# Antibody contacts with a PerC family transcriptional regulator

The target is a PerC family transcriptional regulator from *Escherichia coli*.

Target sequence: MVSDDIAERLEQAVLWRRASARWLEVFGRSDLSEQQRMWLLRKRAFCKSQLQVVSTTKQQQINHHIATE

Starting antibody Fv, numbered sequentially along each chain: VH: QVQLVQSGAEVKKPGASVKVSCKASGYTFTSYFISWVRQAPGQGIEWMGWILPKYGYINYAQKVQGRVTMTTDRSTSTAYMDLRSLRSDDTAVYYCARGGDDDDDSYDDPFSLAVWGQGTTVTVSS VL: DVVMTQSPLSLPVTLGQPASISCRSSQSLVDLYGNIYLNWFQQRPGQSPRRLIYKASNRASGVPDRFSGSGSGTDFTLKISRVEAEDVGFYYCMQGMHLPFTFGGGTKVEIK

Predicted structure:
């Protein structure tokens, strides 16, 4: 829907906070349709939701490690 | 500590232009959208557009497109709104407002108008 | 443009009593992840607007806890649990999801 090399590379690097911030900057572009803006809001929300998943996975990995020691 | 300080009141005749300034302090100027809104006497609030200083990204509300120019000067952390071909129904208080969000130390939710300037009264009369 | 309809337009209240202001949008303000793009602002006489609530229910910094917001989708409410004299003024809802951003027509809160 909308491509941005910086945001996509940040996602690939699992830098979700920075990716979310970059998608928000992309949202400001003057050449976007309403549908593209809605896609960007969803993309930003997806990136923010991944912050919770990463935190939960890290806690689960810590708990698993403690349990197997 | 975040502040937006606007230029003083203006009295203009129909057909003239006005340029309102908005000096920002207390945050990284280039990283936040600056919106311009206006409020005519006894009326509601109308969003006029925004600018993201970092890239010069601009969106104008359709009602003012063609008559408004929004710019920034990053060296002085100042945003400007220039409204041309003034009419009597442009009489209003003009505000700049910074986007952004202060919940949970998140600064990346800017679809609110978190900080407002003090307003600049523009009066257009014969 | 998204139409924001506030009711009532005028709200005379007795000091210490609750107040409730309704805001309805012509389109949903909720995305697929549950984020809500509804804001409330207060404008005291002679002052610029100040943000009270963002994301429908989050109080902005420095806003007293007697102010609360609720709602989702297209129907939203601002409540003042016990109105104080300093709460006199105009209240506006604003949607920040669709460009252009649009405001409700305002609700005047006054002491009767």
């Amino acid at each position: 829907m909308v491509s941005d090399d910086i945001a996509e590379r940040l996602e690939q690097a699992v830098l979700w906070r920075r990716a979310s911030a970059r998608w928000l900057e992309v949202f400001g572009r003057s050449d976007l349709s309403e549908q593209q803006r809605m896609w960007l809001l969803r993309k930003r929300a997806f990136c923010k939701s991944q912050l919770q998943v990463v935190s939960t996975t890290k806690q689960q990995q810590i708990n698993h490690h403690i349990a197997t020691e | 500590q975040v502040q937006l300080v606007q230029s003083g009141a203006e009295v203009k005749k129909p057909g003239a232009s006005v340029k309102v300034s908005c000096k920002a302090s207390g945050y990284t100027f280039t990283s936040y959208f600056i919106s311009w809104v206006r409020q005519a006497p006894g009326q509601g609030i109308e969003w006029m557009g925004w600018i993201l200083p970092k890239y010069g990204y601009i969106n104008y509300a359709q009602k003012v497109q063609g008559r408004v120019t929004m710019t920034t000067d990053r060296s002085t952390s100042t945003a400007y709104m220039d409204l041309r071909s003034l009419r009597s129904d442009d009489t209003a208080v003009y505000y700049c407002a910074r986007g952004g969000d202060d919940d949970d130390d998140s600064y990346d939710d800017p679809f609110s108008l978190a900080v407002w300037g003090q307003g600049t009264t523009v009066t257009v009369s014969s | 443009d998204v139409v924001m309809t506030q009711s009532p337009l005028s709200l005379p209240v007795t000091l210490g009593q609750p107040a409730s202001i309704s805001c309805r949008s012509s389109q949903s303000l909720v995305d697929l992840y549950g984020n809500i793009y509804l804001n409330w602002f207060q404008q005291r006489p002679g002052q610029s607007p100040r943000r009270l609530i963002y994301k429908a229910s989050n109080r902005a910094s420095g806003v007293p806890d007697r102010f609360s917001g609720s709602g989702s989708g297209t129907d939203f409410t601002l409540k003042i649990s016990r109105v104080e004299a300093e709460d006199v003024g105009f209240y506006y809802c604003m949607q920040g999801m669709h460009l252009p951003f649009t405001f409700g027509g305002g609700t005047k809160v006054e002491i009767k």

Every structure here is computed, and every verdict on binding is a prediction from the modelled interface rather than a measurement.

## The light-chain loops and neighbouring contacts

Heavy-chain W50Q + light-chain H98V scores far below the starting design, the initial incumbent. W50 lies against target F27 and G28, while H98 hydrogen-bonds to target E34 and touches M38. The variant cannot be placed reliably, so the loss of an aromatic surface or a polar partner is only a possible cause.

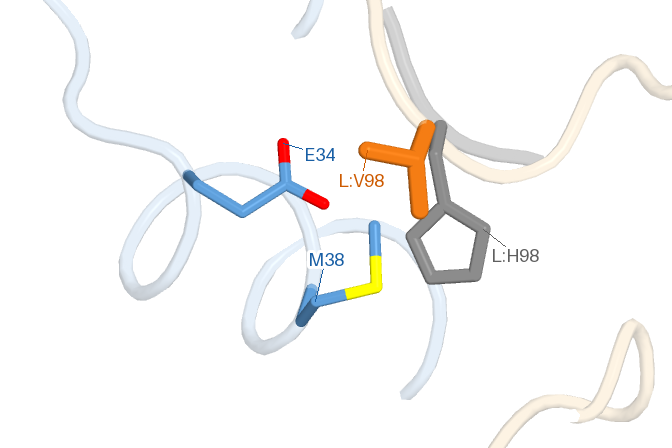
Light-chain H98V, laid onto the earlier pose near target E34 and M38, with the old side chain gray, the new one orange and target residues blue. Each close-up shows one of several predicted models, with close polar atoms joined by dashes; the text counts only contacts that most of the models share.

Light-chain D31E + Y33D also scores below the incumbent. In CDR-L1, D31 only grazes target L41 and A45, whereas Y33 covers A45, F46 and S49. No dependable pose emerges, but a small carboxylate seems a poor substitute for a ring on this largely nonpolar patch.

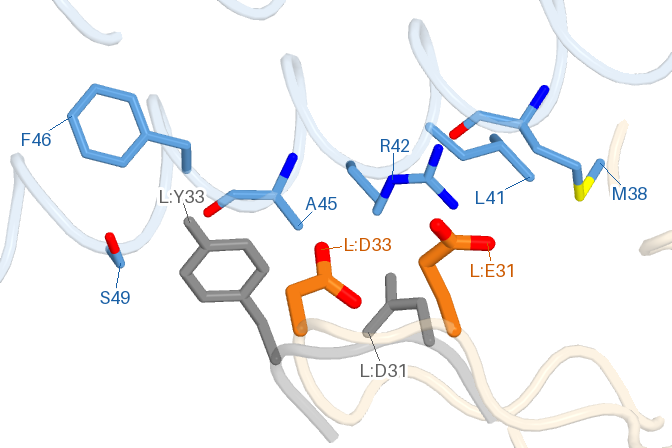
Light-chain D31E + Y33D, laid onto the earlier pose near target L41, A45, F46 and S49.

With light-chain H98K + L99Y, the design scores below the incumbent. These CDR-L3 mutations replace the histidine bonded to target E34 and the leucine resting against R37. Lysine could in principle pair with E34, but the pose is too uncertain to tell.

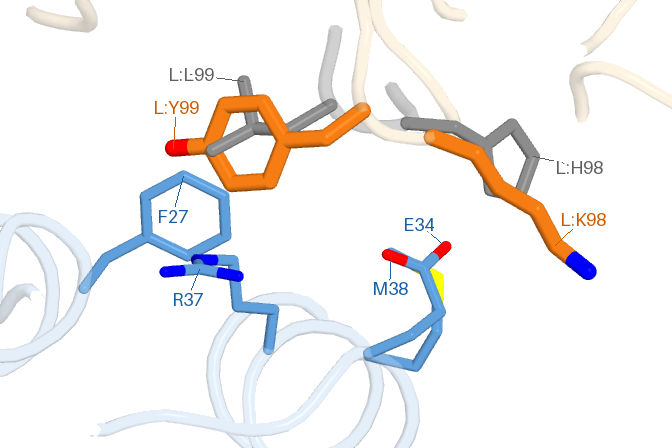
Light-chain H98K + L99Y, laid onto the earlier pose near target E34, R37 and M38.

Heavy-chain P110L + light-chain Y33E scores below the incumbent too. It replaces the CDR-H3 proline that meets target L24 and again offers an acid to the patch around F46. The new contacts remain unresolved, and the starting design stays.

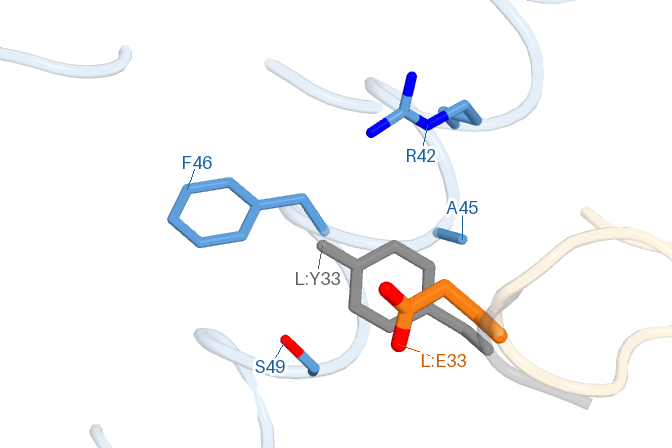
Light-chain Y33E beside target A45, F46 and S49.

## CDR-H1, CDR-H3 and the adjoining loops

Heavy-chain F33Y + D104W + D109P + light-chain D31L scores far above the incumbent and replaces it. Heavy-chain Y33 keeps the phenylalanine's contact with target G28, adds one with L24, and hydrogen-bonds to the backbone of both. W104 reaches target R17 and L51, where aspartate had no stable partner, while P109 gives up a marginal touch on R44. Light-chain L31 settles against target L41 and R42. The hydrogen bonds and added nonpolar surface plausibly help, although no mutation can be credited alone.

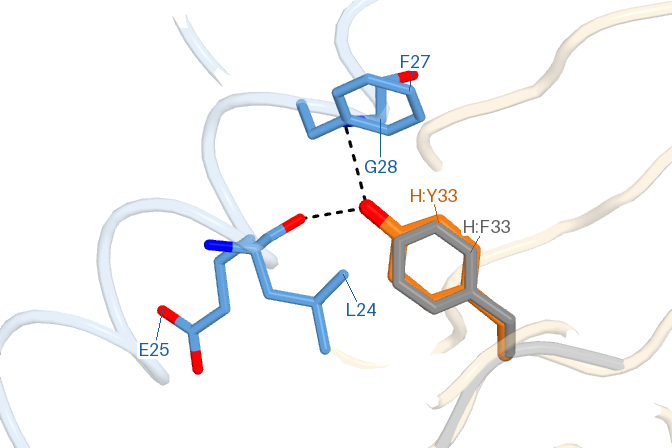
Heavy-chain F33Y near target L24 and G28, with the old binder laid onto the new pose.

Heavy-chain L52N + W104D + P110L + light-chain Y33D scores far below this new incumbent. N52 loses the leucine's contact with target E25, D104 leaves R17 and L51, and light-chain D33 retains only A45. L110 adds target F27 to L24, but heavy-chain Y33 loses its hold on L24. Reduced coverage at several sites probably outweighs the gain.

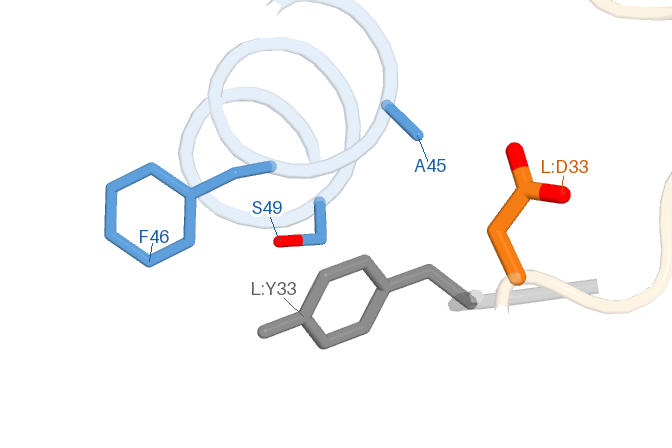
Light-chain Y33D beside target A45, F46 and S49.

The pair heavy-chain Y33M + light-chain N35H scores below the incumbent. Methionine merely brushes target L24 and G28 and has no hydroxyl for their backbone. That loss apparently outweighs closer contact of H35 with target A45, a new bond from heavy-chain N59 to the target R29 backbone, and contact of heavy-chain Y107 with R44.

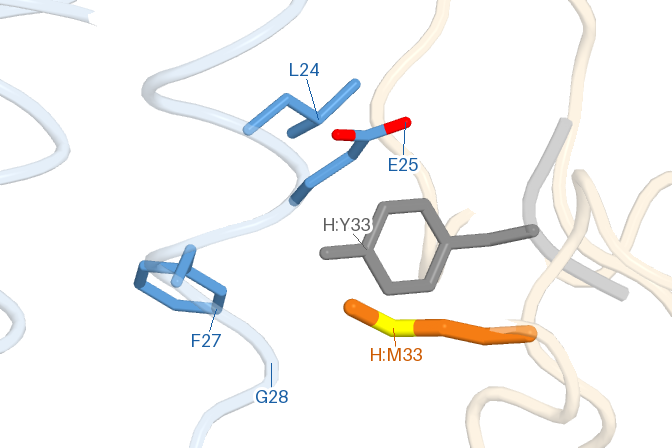
Heavy-chain Y33M beside target L24 and G28.

Heavy-chain N59I + P110Y + light-chain L31I + Y33A likewise scores below the incumbent. I59 trades hydrogen bonds to target R37 and the G28 backbone for packing against G28 and S30, and I31 preserves the leucine's contacts. Y110 loses target L24, and A33 vacates the F46 patch. These two gaps are plausible causes, since position 59 tolerates the loss of its hydrogen bonds in other company.

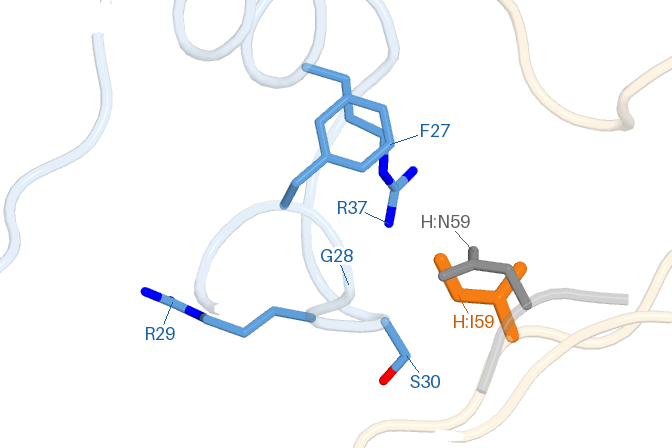
Heavy-chain N59I near target G28, S30 and R37.

For heavy-chain Y33F + K54R + Y55F + W104D, the result is a score below the incumbent. R54 maintains the salt bridge to target E25, and D104 forms one with R17 while losing L51. Both phenylalanines keep their packing, but F33 cannot bond to the target L24 and G28 backbone, nor F55 to R22 and E25. The pattern suggests that the hydroxyls matter.

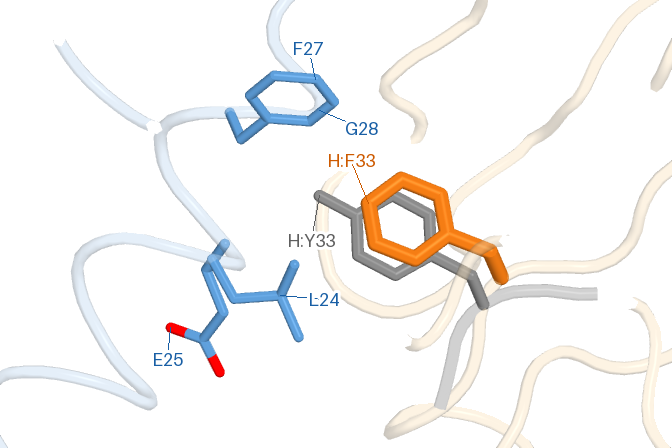
Heavy-chain Y33F beside target L24 and G28.

Heavy-chain Y33M + W104Q scores below the incumbent, which therefore stands. Methionine again only skims target L24 and G28, and glutamine loses L51 and scarcely reaches R17. Flexible side chains appear not to replace the broad faces of these rings.

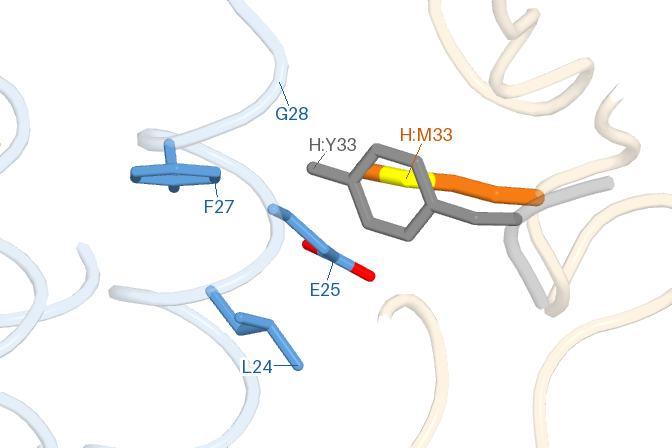
Heavy-chain Y33M near target L24, E25, F27 and G28.

## CDR-H2 and the surrounding surface

Heavy-chain N59Y + light-chain L32D scores above the incumbent and is carried forward. The contacts do not explain why. Y59 surrenders the hydrogen bonds to target G28 and R37 for a faint touch on R37, and light-chain H98 loses target E34 and M38. Like the leucine before it, D32 grazes target A45, and it now also brushes R42. Its charge may suit that arginine, but no salt bridge is modelled.

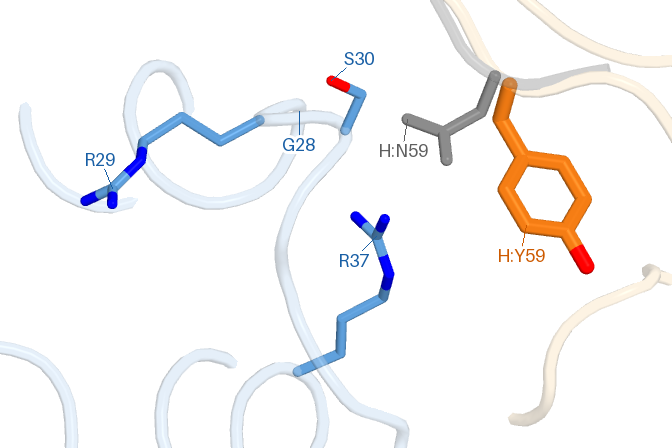
Heavy-chain N59Y near target G28 and R37.

Against this incumbent, heavy-chain W50N + Y55I + D102A + Y107N scores below. N50 leaves target F27 and G28, I55 touches E25 without the hydrogen bonds to it and R22, and A102 forfeits salt bridges to R44 and K48. Position 107 remains marginal. Gains elsewhere, including the restored bond from light-chain H98 to target E34, evidently do not compensate.

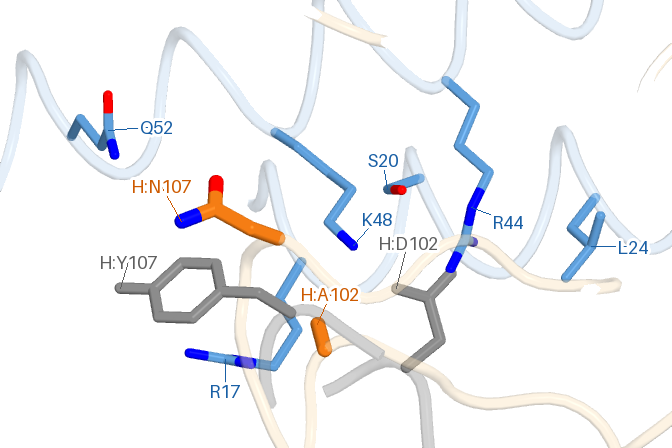
Heavy-chain D102A + Y107N near target R44, K48 and Q52.

Light-chain Y33F + M97Y scores far below the incumbent. F33 still covers target A45, F46 and S49, and Y97 adds L41 to the methionine's contact with M38. Nothing in these contacts accounts for the drop, and either mutation could be responsible.

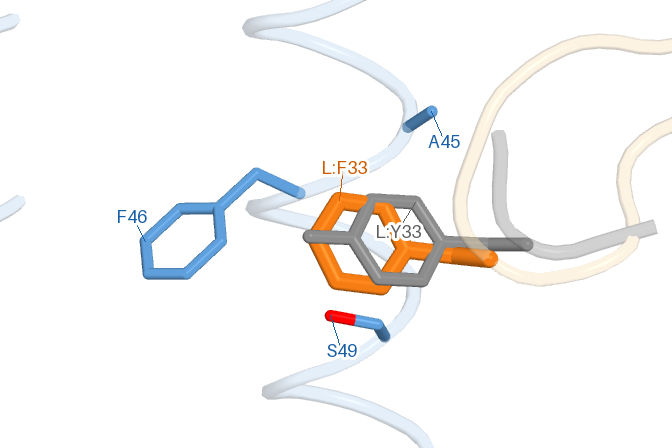
Light-chain Y33F beside target A45, F46 and S49.

The combination heavy-chain Y55H + Y57F + Y107F + P110S also scores far below the incumbent. H55 bonds to target E25 but no longer to R22. F57 keeps target G28 and R29 and adds E25, F107 closes on K48, and S110 still meets L24. The missing R22 bond or a more flexible CDR-H3 may contribute, but the contacts change little for so large a fall.

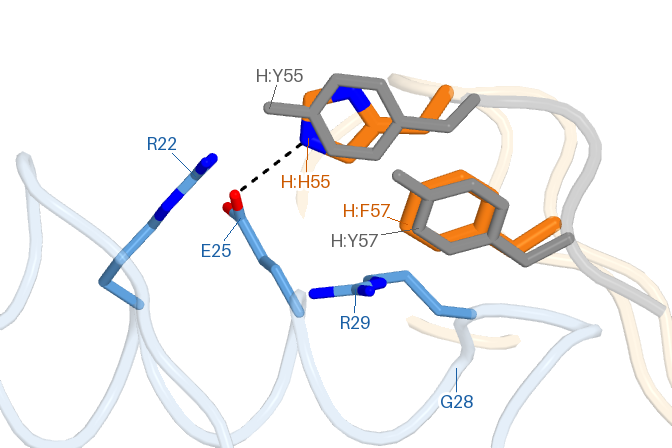
Heavy-chain Y55H + Y57F near target R22, E25, G28 and R29.

Heavy-chain W50F + K54F + Y55I + light-chain L31F scores far below the incumbent. It shrinks the ring facing target F27, removes the groups that bond to E25 and R22, and enlarges the side chain against L41 and R42. No credible pose results, although depriving the E25 carboxylate of polar partners is probably costly.

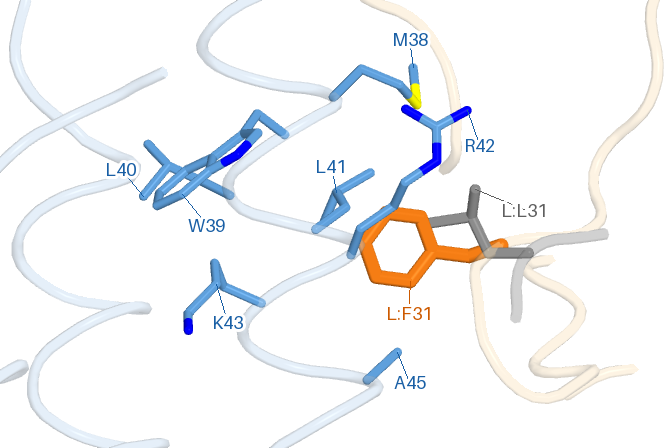
Light-chain L31F, laid onto the earlier pose near target M38, L41 and R42.

Heavy-chain Y55N + I58P + P110R + light-chain L31M scores far below the incumbent. N55 loses target R22 and hardly reaches E25, while position 58 stays peripheral. R110 exchanges target L24 for F27 and L41, bringing its positive charge close to R44. M31 adds target M38, but the pose shifts, taking heavy-chain W50 off G28 and Y57 off G28 and R29. Charge repulsion and a loosened CDR-H2 are plausible causes.

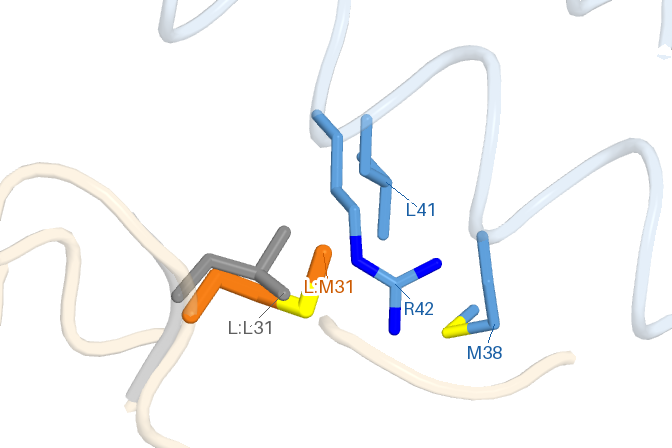
Light-chain L31M beside target M38, L41 and R42.

## The interface as a whole

The best design carries heavy-chain F33Y + N59Y + D104W + D109P and light-chain D31L + L32D. It scores far above the start, with a moderately confident predicted interface.

Final sequence: VH: QVQLVQSGAEVKKPGASVKVSCKASGYTFTSYYISWVRQAPGQGIEWMGWILPKYGYIYYAQKVQGRVTMTTDRSTSTAYMDLRSLRSDDTAVYYCARGGDDDWDSYDPPFSLAVWGQGTTVTVSS VL: DVVMTQSPLSLPVTLGQPASISCRSSQSLVLDYGNIYLNWFQQRPGQSPRRLIYKASNRASGVPDRFSGSGSGTDFTLKISRVEAEDVGFYYCMQGMHLPFTFGGGTKVEIK

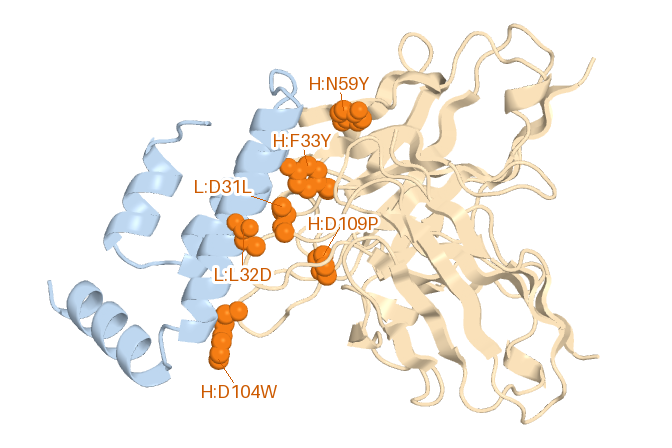
The final complex, with the target pale blue, the binder pale orange and side chains that differ from the start as orange spheres.

Because every variant combines mutations, preferences at single positions are inferences. Around target L24, F27 and G28, the predictions favor rings: heavy-chain Y33 with its backbone hydrogen bonds, W50, Y57 and F111, alongside compact P110. Target E25 and R22 suit the positive charge of heavy-chain K54 and the hydroxyl of Y55, with L52 packed alongside. Further along the target, heavy-chain D102 complements R44 and K48, while W104 spans R17 and L51.

On the light chain, the predictions favor leucine at 31 against target L41 and R42, tyrosine at 33 over A45, F46 and S49, and M97 and L99 against M38 and R37. The hydrogen bonds of heavy-chain N59 and light-chain H98 appear dispensable. The predictions disfavor small or acidic residues at light-chain 33, smaller replacements for heavy-chain Y33, W50 and W104, loss of the Y55 bond to target R22, and replacement of P110, particularly by a positive charge near target R44.